Editing a nanobody against a Ligilactobacillus saerimneri glycosyltransferase

The target is a glycosyltransferase from Ligilactobacillus saerimneri, possibly just one domain of it. The site consists mostly of loops, with some helix and strand residues.

Target sequence: MENTLVSAIITTYGRPFSLVKRAIDSVLHQTYPHIELILVDDNGKNSSLHAKLLHQVTATFGAHVKYLSNTHNQGGQFSRNRGFWESRSEFVAFLDDDDVWLPNKIATQLQFFTNQDIGLVSCWGGRL

Starting nanobody: EVQLVESGGGLVQAGGSLRLSCVASGITVEDSVIAWYRQPPGNERDWVATINPYAIGYADSVKGRFTVSRDNAKNTLYLQMNSLEPEDTATYYCWDRFSNIWGQGTLVTVSS

Backbone model:
Amino acid sequence: MENTLVSAIITTYGRPFSLVKRAIDSVLHQTYPHIELILVDDNGKNSSLHAKLLHQVTATFGAHVKYLSNTHNQGGQFSRNRGFWESRSEFVAFLDDDDVWLPNKIATQLQFFTNQDIGLVSCWGGRL
Amino acid sequence: EVQLVESGGGLVQAGGSLRLSCVASGITVEDSVIAWYRQPPGNERDWVATINPYAIGYADSVKGRFTVSRDNAKNTLYLQMNSLEPEDTATYYCWDRFSNIWGQGTLVTVSS
């Protein structure tokens, strides 16, 4: 449990960097350290918002964020599924681009799942 | 450049206490996400505890026995280890998440 990798998946569409940054920061500031952060940008590769967001996220966070770009807008469910399939971890948690996680969310939820003998991923609810 | 230097390790009997220090330079501990890890002999590094600007989190194996604190004026983190057990024997490291820099480590040996 203490070394279990968790994939945090943020999907984003039509949001300014300030909101996306707030969501990313809440993941990177988790007290649980073994988190892979995946951002799925659903704005479409040809959109000006995609170009700007990709630049801002890369410049601010570098390799701490795995950036995935959808070719065109495909919706939230498609984007969550893409993030899930790109993850390589046993546990997956979803975060909306306009929301934030409390600092101990992942640490707390991993303890709950391990203690309940529920080792399955709670990826579909975004609740970990 | 970011540097982390651990100290305070040593030999202690089971049930005893020890306080480790992690002195940082190149970052401000108050604004950082810094974790304590330990590497038991012949094993991988295990997460122990993390402090960030908002909260402190602990691994289940140390909850209630270990406490993290910081002294912002000295840019230093502390790990207070109480009720030590032989299983706590390890080299203890601090790690800065954003720079991915590790300290050199300080050895803690808990004898029965």

Nothing here is measured: the structures are computed, and each edit's effect is inferred from the predicted interface. Numbering runs sequentially along each chain rather than following an antibody scheme. Each candidate is made from the running best, initially the starting nanobody, and compared with it.

1. Q: In the binder's CDR2, Tyr54 rests against target His29 and Pro103. What does Y54T do? A: The edit is computed to be favorable and is carried forward. Thr54 only grazes Pro103 and no longer reaches His29. The ring's packing therefore seems dispensable, and a small polar side chain may let the loop settle more easily.

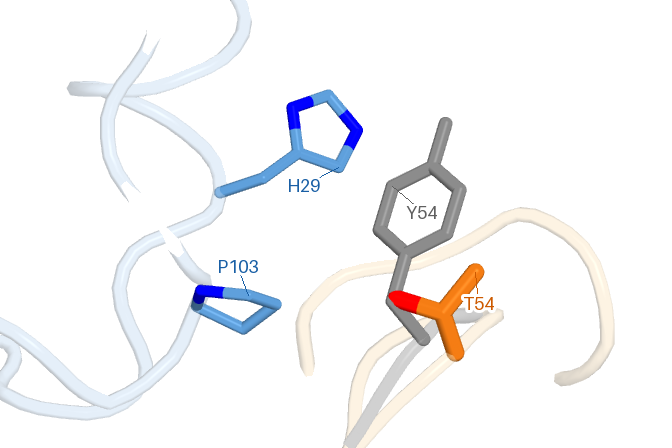
Y54T, with the old side chain in gray, the new one in orange, and target His29 and Pro103 in blue. In every panel, a dashed line is a polar contact in that particular model; the description keeps to bonds found in a majority of the models.

2. Q: Binder Ile56, also in CDR2, hydrogen-bonds through its backbone to target Asn104. How does I56T fare? A: This candidate is predicted to bind more tightly and becomes the running best. The backbone bond remains, and binder Arg97 gains a hydrogen bond to the backbone of target Ile35. With no steady packing partner, a hydrophobic side chain may suit this position less than a polar one.

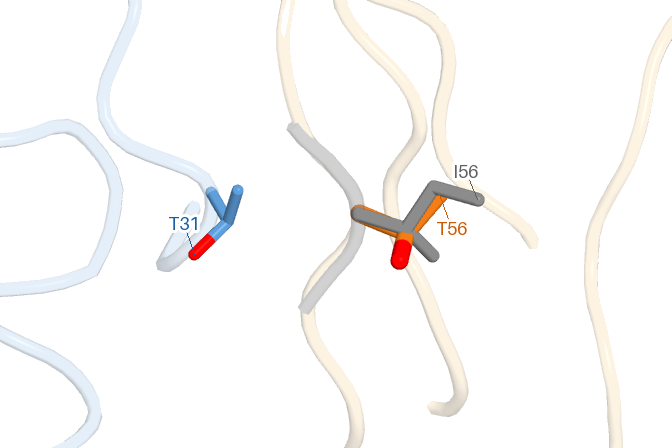
I56T beside target Thr31.

3. Q: Ser99 in the binder's CDR3 makes no lasting contact with the target. What follows from S99T? A: The edit is computed to be about neutral and is not kept. Thr99 finds no steady partner either, so its extra methyl group probably has nothing to act on.

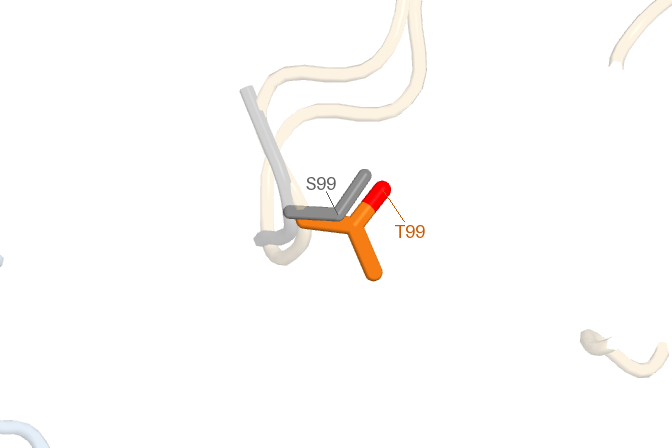
S99T, with no target residue near enough to draw.

4. Q: Binder Arg97, in CDR3, lies against target Leu28 and hydrogen-bonds to the backbone of Leu28, Pro33 and Ile35. What happens with R97W? A: The candidate is predicted to bind far more weakly, so Arg97 stays. The nanobody can no longer be placed reliably on the target. Arginine can donate hydrogen bonds to several backbone carbonyls at once, an arrangement that a rigid indole probably cannot reproduce.

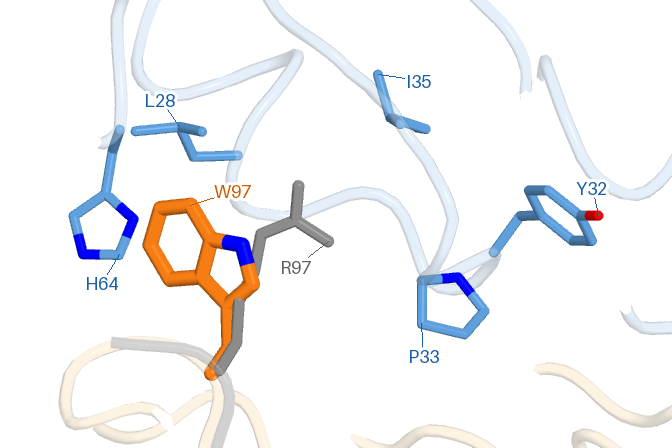
R97W laid onto the earlier design's pose, with target Leu28, Tyr32, Pro33, Ile35 and His64.

5. Q: Ala55 in the binder's CDR2 sits against target Pro103. What is the effect of A55G? A: It is computed to be strongly unfavorable, and alanine is retained. Gly55 loses the packing against Pro103 and merely brushes target Thr31. Removing the methyl group probably costs a snug nonpolar contact and may also loosen the loop.

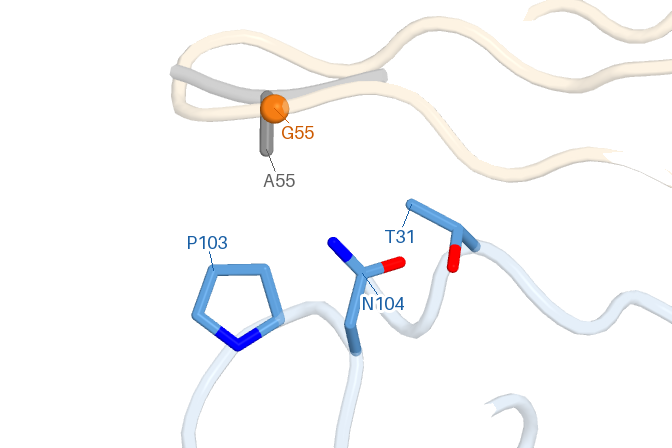
A55G with target Thr31, Pro103 and Asn104.

6. Q: Binder Thr54 grazes target Pro103, while the backbone of binder Thr56 bonds to target Asn104. How do T54L and T56V fare together? A: Much weaker binding is predicted, and both threonines stay. Leu54 presses against Pro103 and Val56 keeps the backbone bond, so the contacts alone do not explain the drop. Hydrophobic side chains may suit these positions poorly, as candidates 1 and 2 suggest, but neither edit can be singled out.

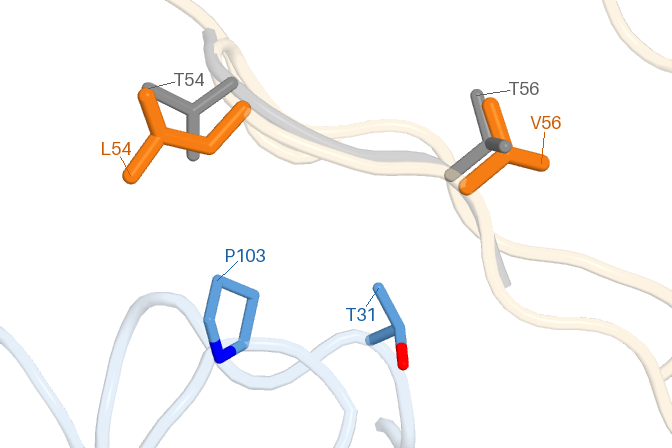
T54L and T56V with target Thr31 and Pro103.

7. Q: Binder Thr56 meets target Asn104 through a backbone hydrogen bond. What does T56G do? A: Predicted binding is about unchanged, and the running best keeps threonine. Gly56 makes the same bond, although the backbone of binder Tyr58 loses its bond to target Gln111. Since glycine serves about as well, the earlier gain may owe more to removing isoleucine than to adding a hydroxyl.

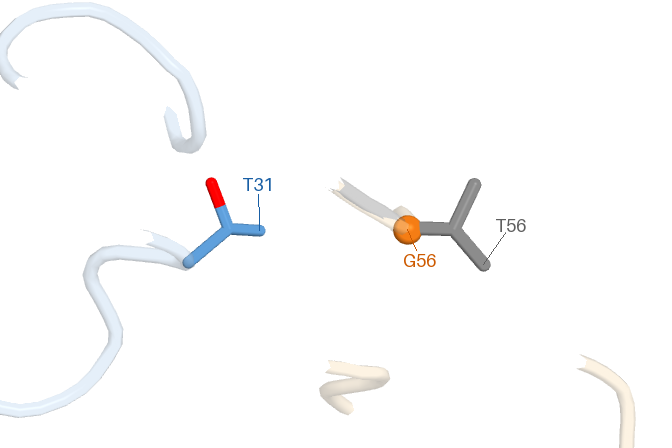
T56G beside target Thr31.

8. Q: Val33 in the binder's CDR1 leans on target His29. What comes of V33N? A: The edit is computed to be unfavorable and is dropped. Asn33 hydrogen-bonds to the backbone of target Leu28, and binder Arg97 gains packing against target Pro33, but binder Phe98 loses its packing with Leu28 and His29. The new polar bond apparently does not repay the lost nonpolar contact.

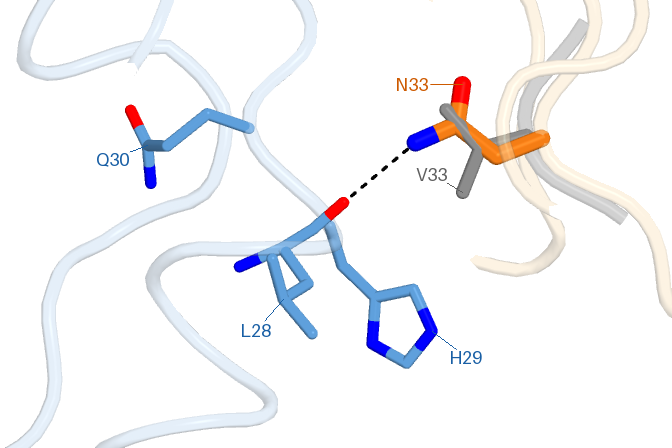
V33N with target Leu28, His29 and Gln30.

9. Q: Binder Ser32, in CDR1, has no steady target partner, and binder Asn52, in CDR2, hydrogen-bonds to the backbone of target His29. What do S32G and N52T do together? A: The candidate is predicted to bind more tightly, and both edits enter the running best. Gly32 has no steady partner either, and Thr52 only skims target His29 and Thr31. Binder Arg97 exchanges its bond to target Ile35 for bonds to the backbone of Gln30 and Tyr32, and now lies against Pro33. The loops may be seating differently, but the credit cannot be divided between the edits.

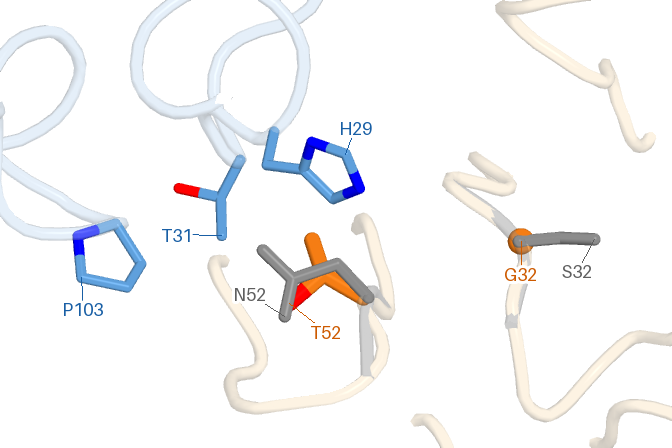
S32G and N52T with target His29, Thr31 and Pro103.

10. Q: Binder Val33 still rests on target His29. How does V33A fare? A: Weaker binding is predicted, so valine remains. Ala33 has no lasting target contact, although binder Trp47 gains packing against target Thr31. Alanine is nonpolar but seems too short to reach the histidine.

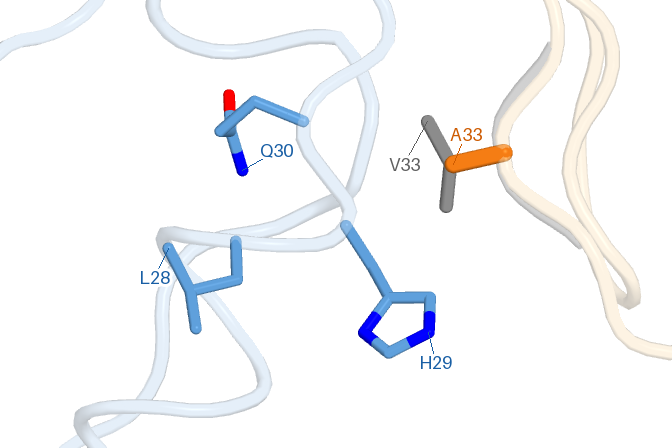
V33A with target Leu28, His29 and Gln30.

11. Q: Binder Arg97 now bonds to the backbone of target Leu28, Gln30, Tyr32 and Pro33, and lies against Leu28 and Pro33. What follows from R97S? A: This edit is computed to be highly unfavorable and is discarded. As with tryptophan, no dependable binding arrangement emerges. A large aromatic and a small polar replacement both fare badly, which suggests that the site needs arginine's combination of reach and hydrogen-bond donors.

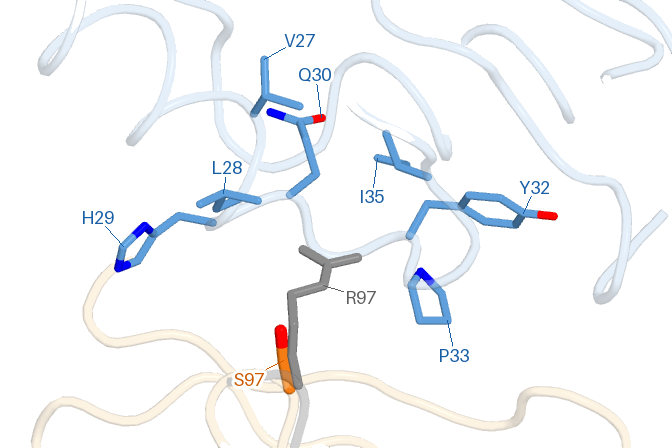
R97S laid onto the earlier design's pose, with target Val27, Leu28, His29, Gln30, Tyr32, Pro33 and Ile35.

12. Q: Binder Gly32 lacks a steady target contact, while its neighbor Val33 meets target His29. What is the effect of G32N with V33S? A: The candidate is predicted to bind more weakly, and neither edit is kept. Asn32 finds no steady partner, and Ser33 hydrogen-bonds to His29. Binder Trp47 gains contact with target Thr31, but binder Phe98 loses its packing with His29 and binder Asp60 loses its bond to target Gln111. Removing valine is a plausible cause, given candidates 8 and 10, though G32N may contribute.

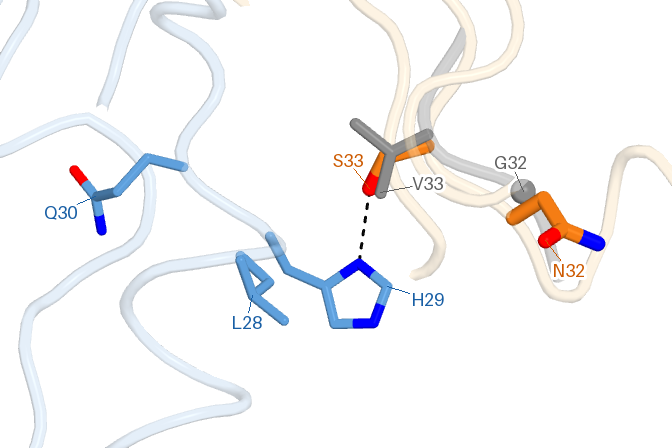
G32N and V33S with target Leu28, His29 and Gln30.

13. Q: Binder Ser99 still has no regular contact with the target. What does S99T do in the present running best? A: The computed effect is again about neutral, and serine stays. Thr99 does not engage the target, and binder Trp47 loses its packing against target Glu2 at no evident cost. This position appears to contribute little directly.

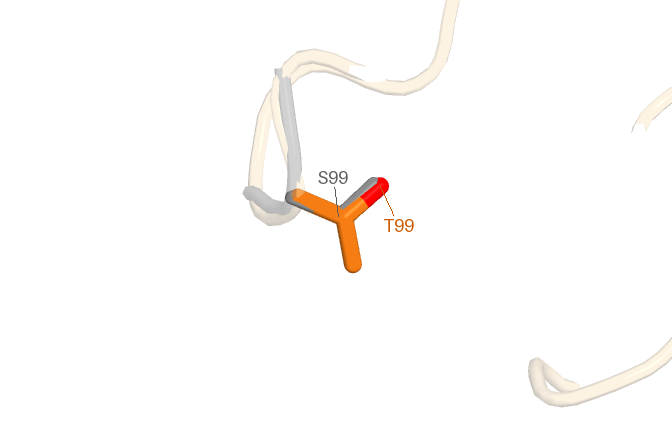
S99T, with no target residue within drawing range.

14. Q: Binder Ala59, in CDR2, touches target Glu2. Binder Phe98, in CDR3, nestles against target Leu28, His29 and His64, and its backbone bonds to His64. How do A59F and F98R fare together? A: The pair is computed to be strongly unfavorable and is not adopted. Phe59 lies against target Met1 instead of Glu2, and Arg98 retains only the backbone bond. Binder Pro53 loses its packing with His29, while binder Asp60 and Ser61 lose their bonds to target Gln111 and Glu2, respectively. The cause could be added bulk at 59, the missing ring at 98, or both.

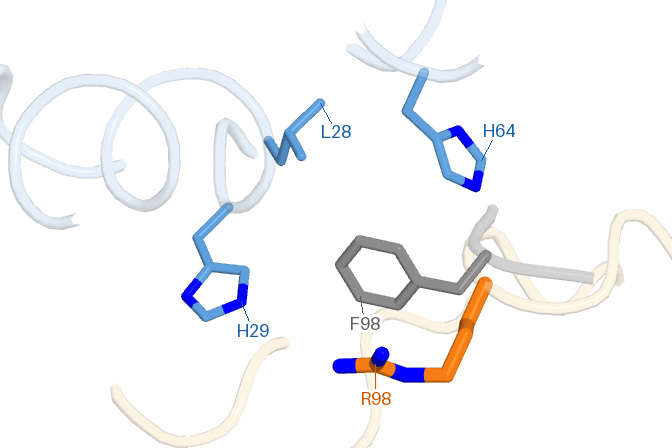
F98R with target Leu28, His29 and His64.

15. Q: Binder Thr52 lightly brushes target His29 and Thr31. What happens with T52L? A: The nanobody is predicted to bind more weakly, so threonine is retained. Leu52 presses against target His29, Thr31 and Pro103. Binder Pro53 loses its packing with His29, and binder Trp47 trades target Glu2 for Thr31. Leucine makes more contact itself, but its bulk may displace its neighbors.

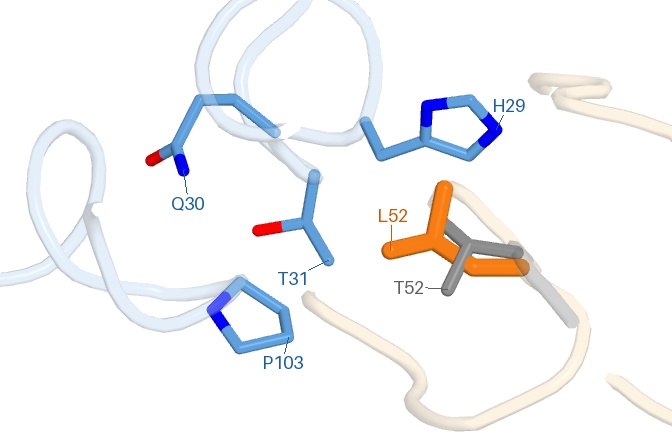
T52L with target His29, Gln30, Thr31 and Pro103.

16. Q: Pro53 in the binder's CDR2 sits against target His29. What does P53H do? A: Predicted binding stays about the same, and the running best keeps proline. His53 has no steady target contact, binder Trp47 loses its packing with target Glu2, and binder Arg97 loses its bonds to target Gln30 and Tyr32. The contacts do not explain why this costs so little, and the result cautions against crediting those bonds for the gain in candidate 9.

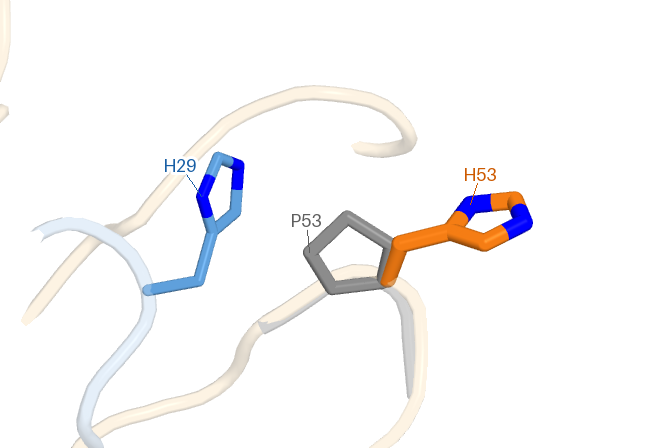
P53H beside target His29.

The overall best is candidate 9, which carries S32G, N52T, Y54T and I56T. It is predicted to bind far more tightly than the starting nanobody, and its interface is modelled with confidence.

Final sequence: EVQLVESGGGLVQAGGSLRLSCVASGITVEDGVIAWYRQPPGNERDWVATITPTATGYADSVKGRFTVSRDNAKNTLYLQMNSLEPEDTATYYCWDRFSNIWGQGTLVTVSS

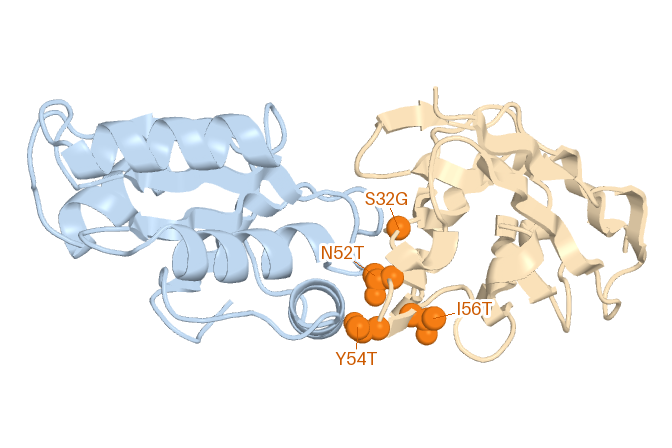
The whole final complex, with the target in pale blue, the binder in pale orange, and side chains that differ from the start as orange spheres.

The predictions favor a binder that engages the target from Leu28 to Pro33 with both backbone hydrogen bonds and nonpolar packing. Binder Arg97 supplies bonds that neither tryptophan nor serine appears able to replace. Binder Val33 provides a nonpolar side chain long enough to reach target His29. The ring of binder Phe98 covers the same patch and is probably worth keeping, although its only edit comes paired with another.

Near target Pro103 and Asn104, the predictions favor a compact CDR2, with alanine at 55 against the proline and small residues such as threonine at 52, 54 and 56. Position 56 bonds through its backbone and also accepts glycine, while positions 53 and 99 tolerate the replacements tried.

Unedited binder residues complete the modelled interface, so their individual importance is untested. Aromatic Tyr37, Trp47 and Trp95 gather around target Pro33, and binder Thr50 bonds to target Thr31. Binder Asp60 and Lys63 bond to target Gln111, while binder Arg45, Asp46 and Ser61 bond near the start of the target chain.

The predictions argue against replacing binder Arg97, putting glycine at 55, shrinking Val33 or making it polar, and adding hydrophobic bulk to CDR2, even where that bulk creates new contacts.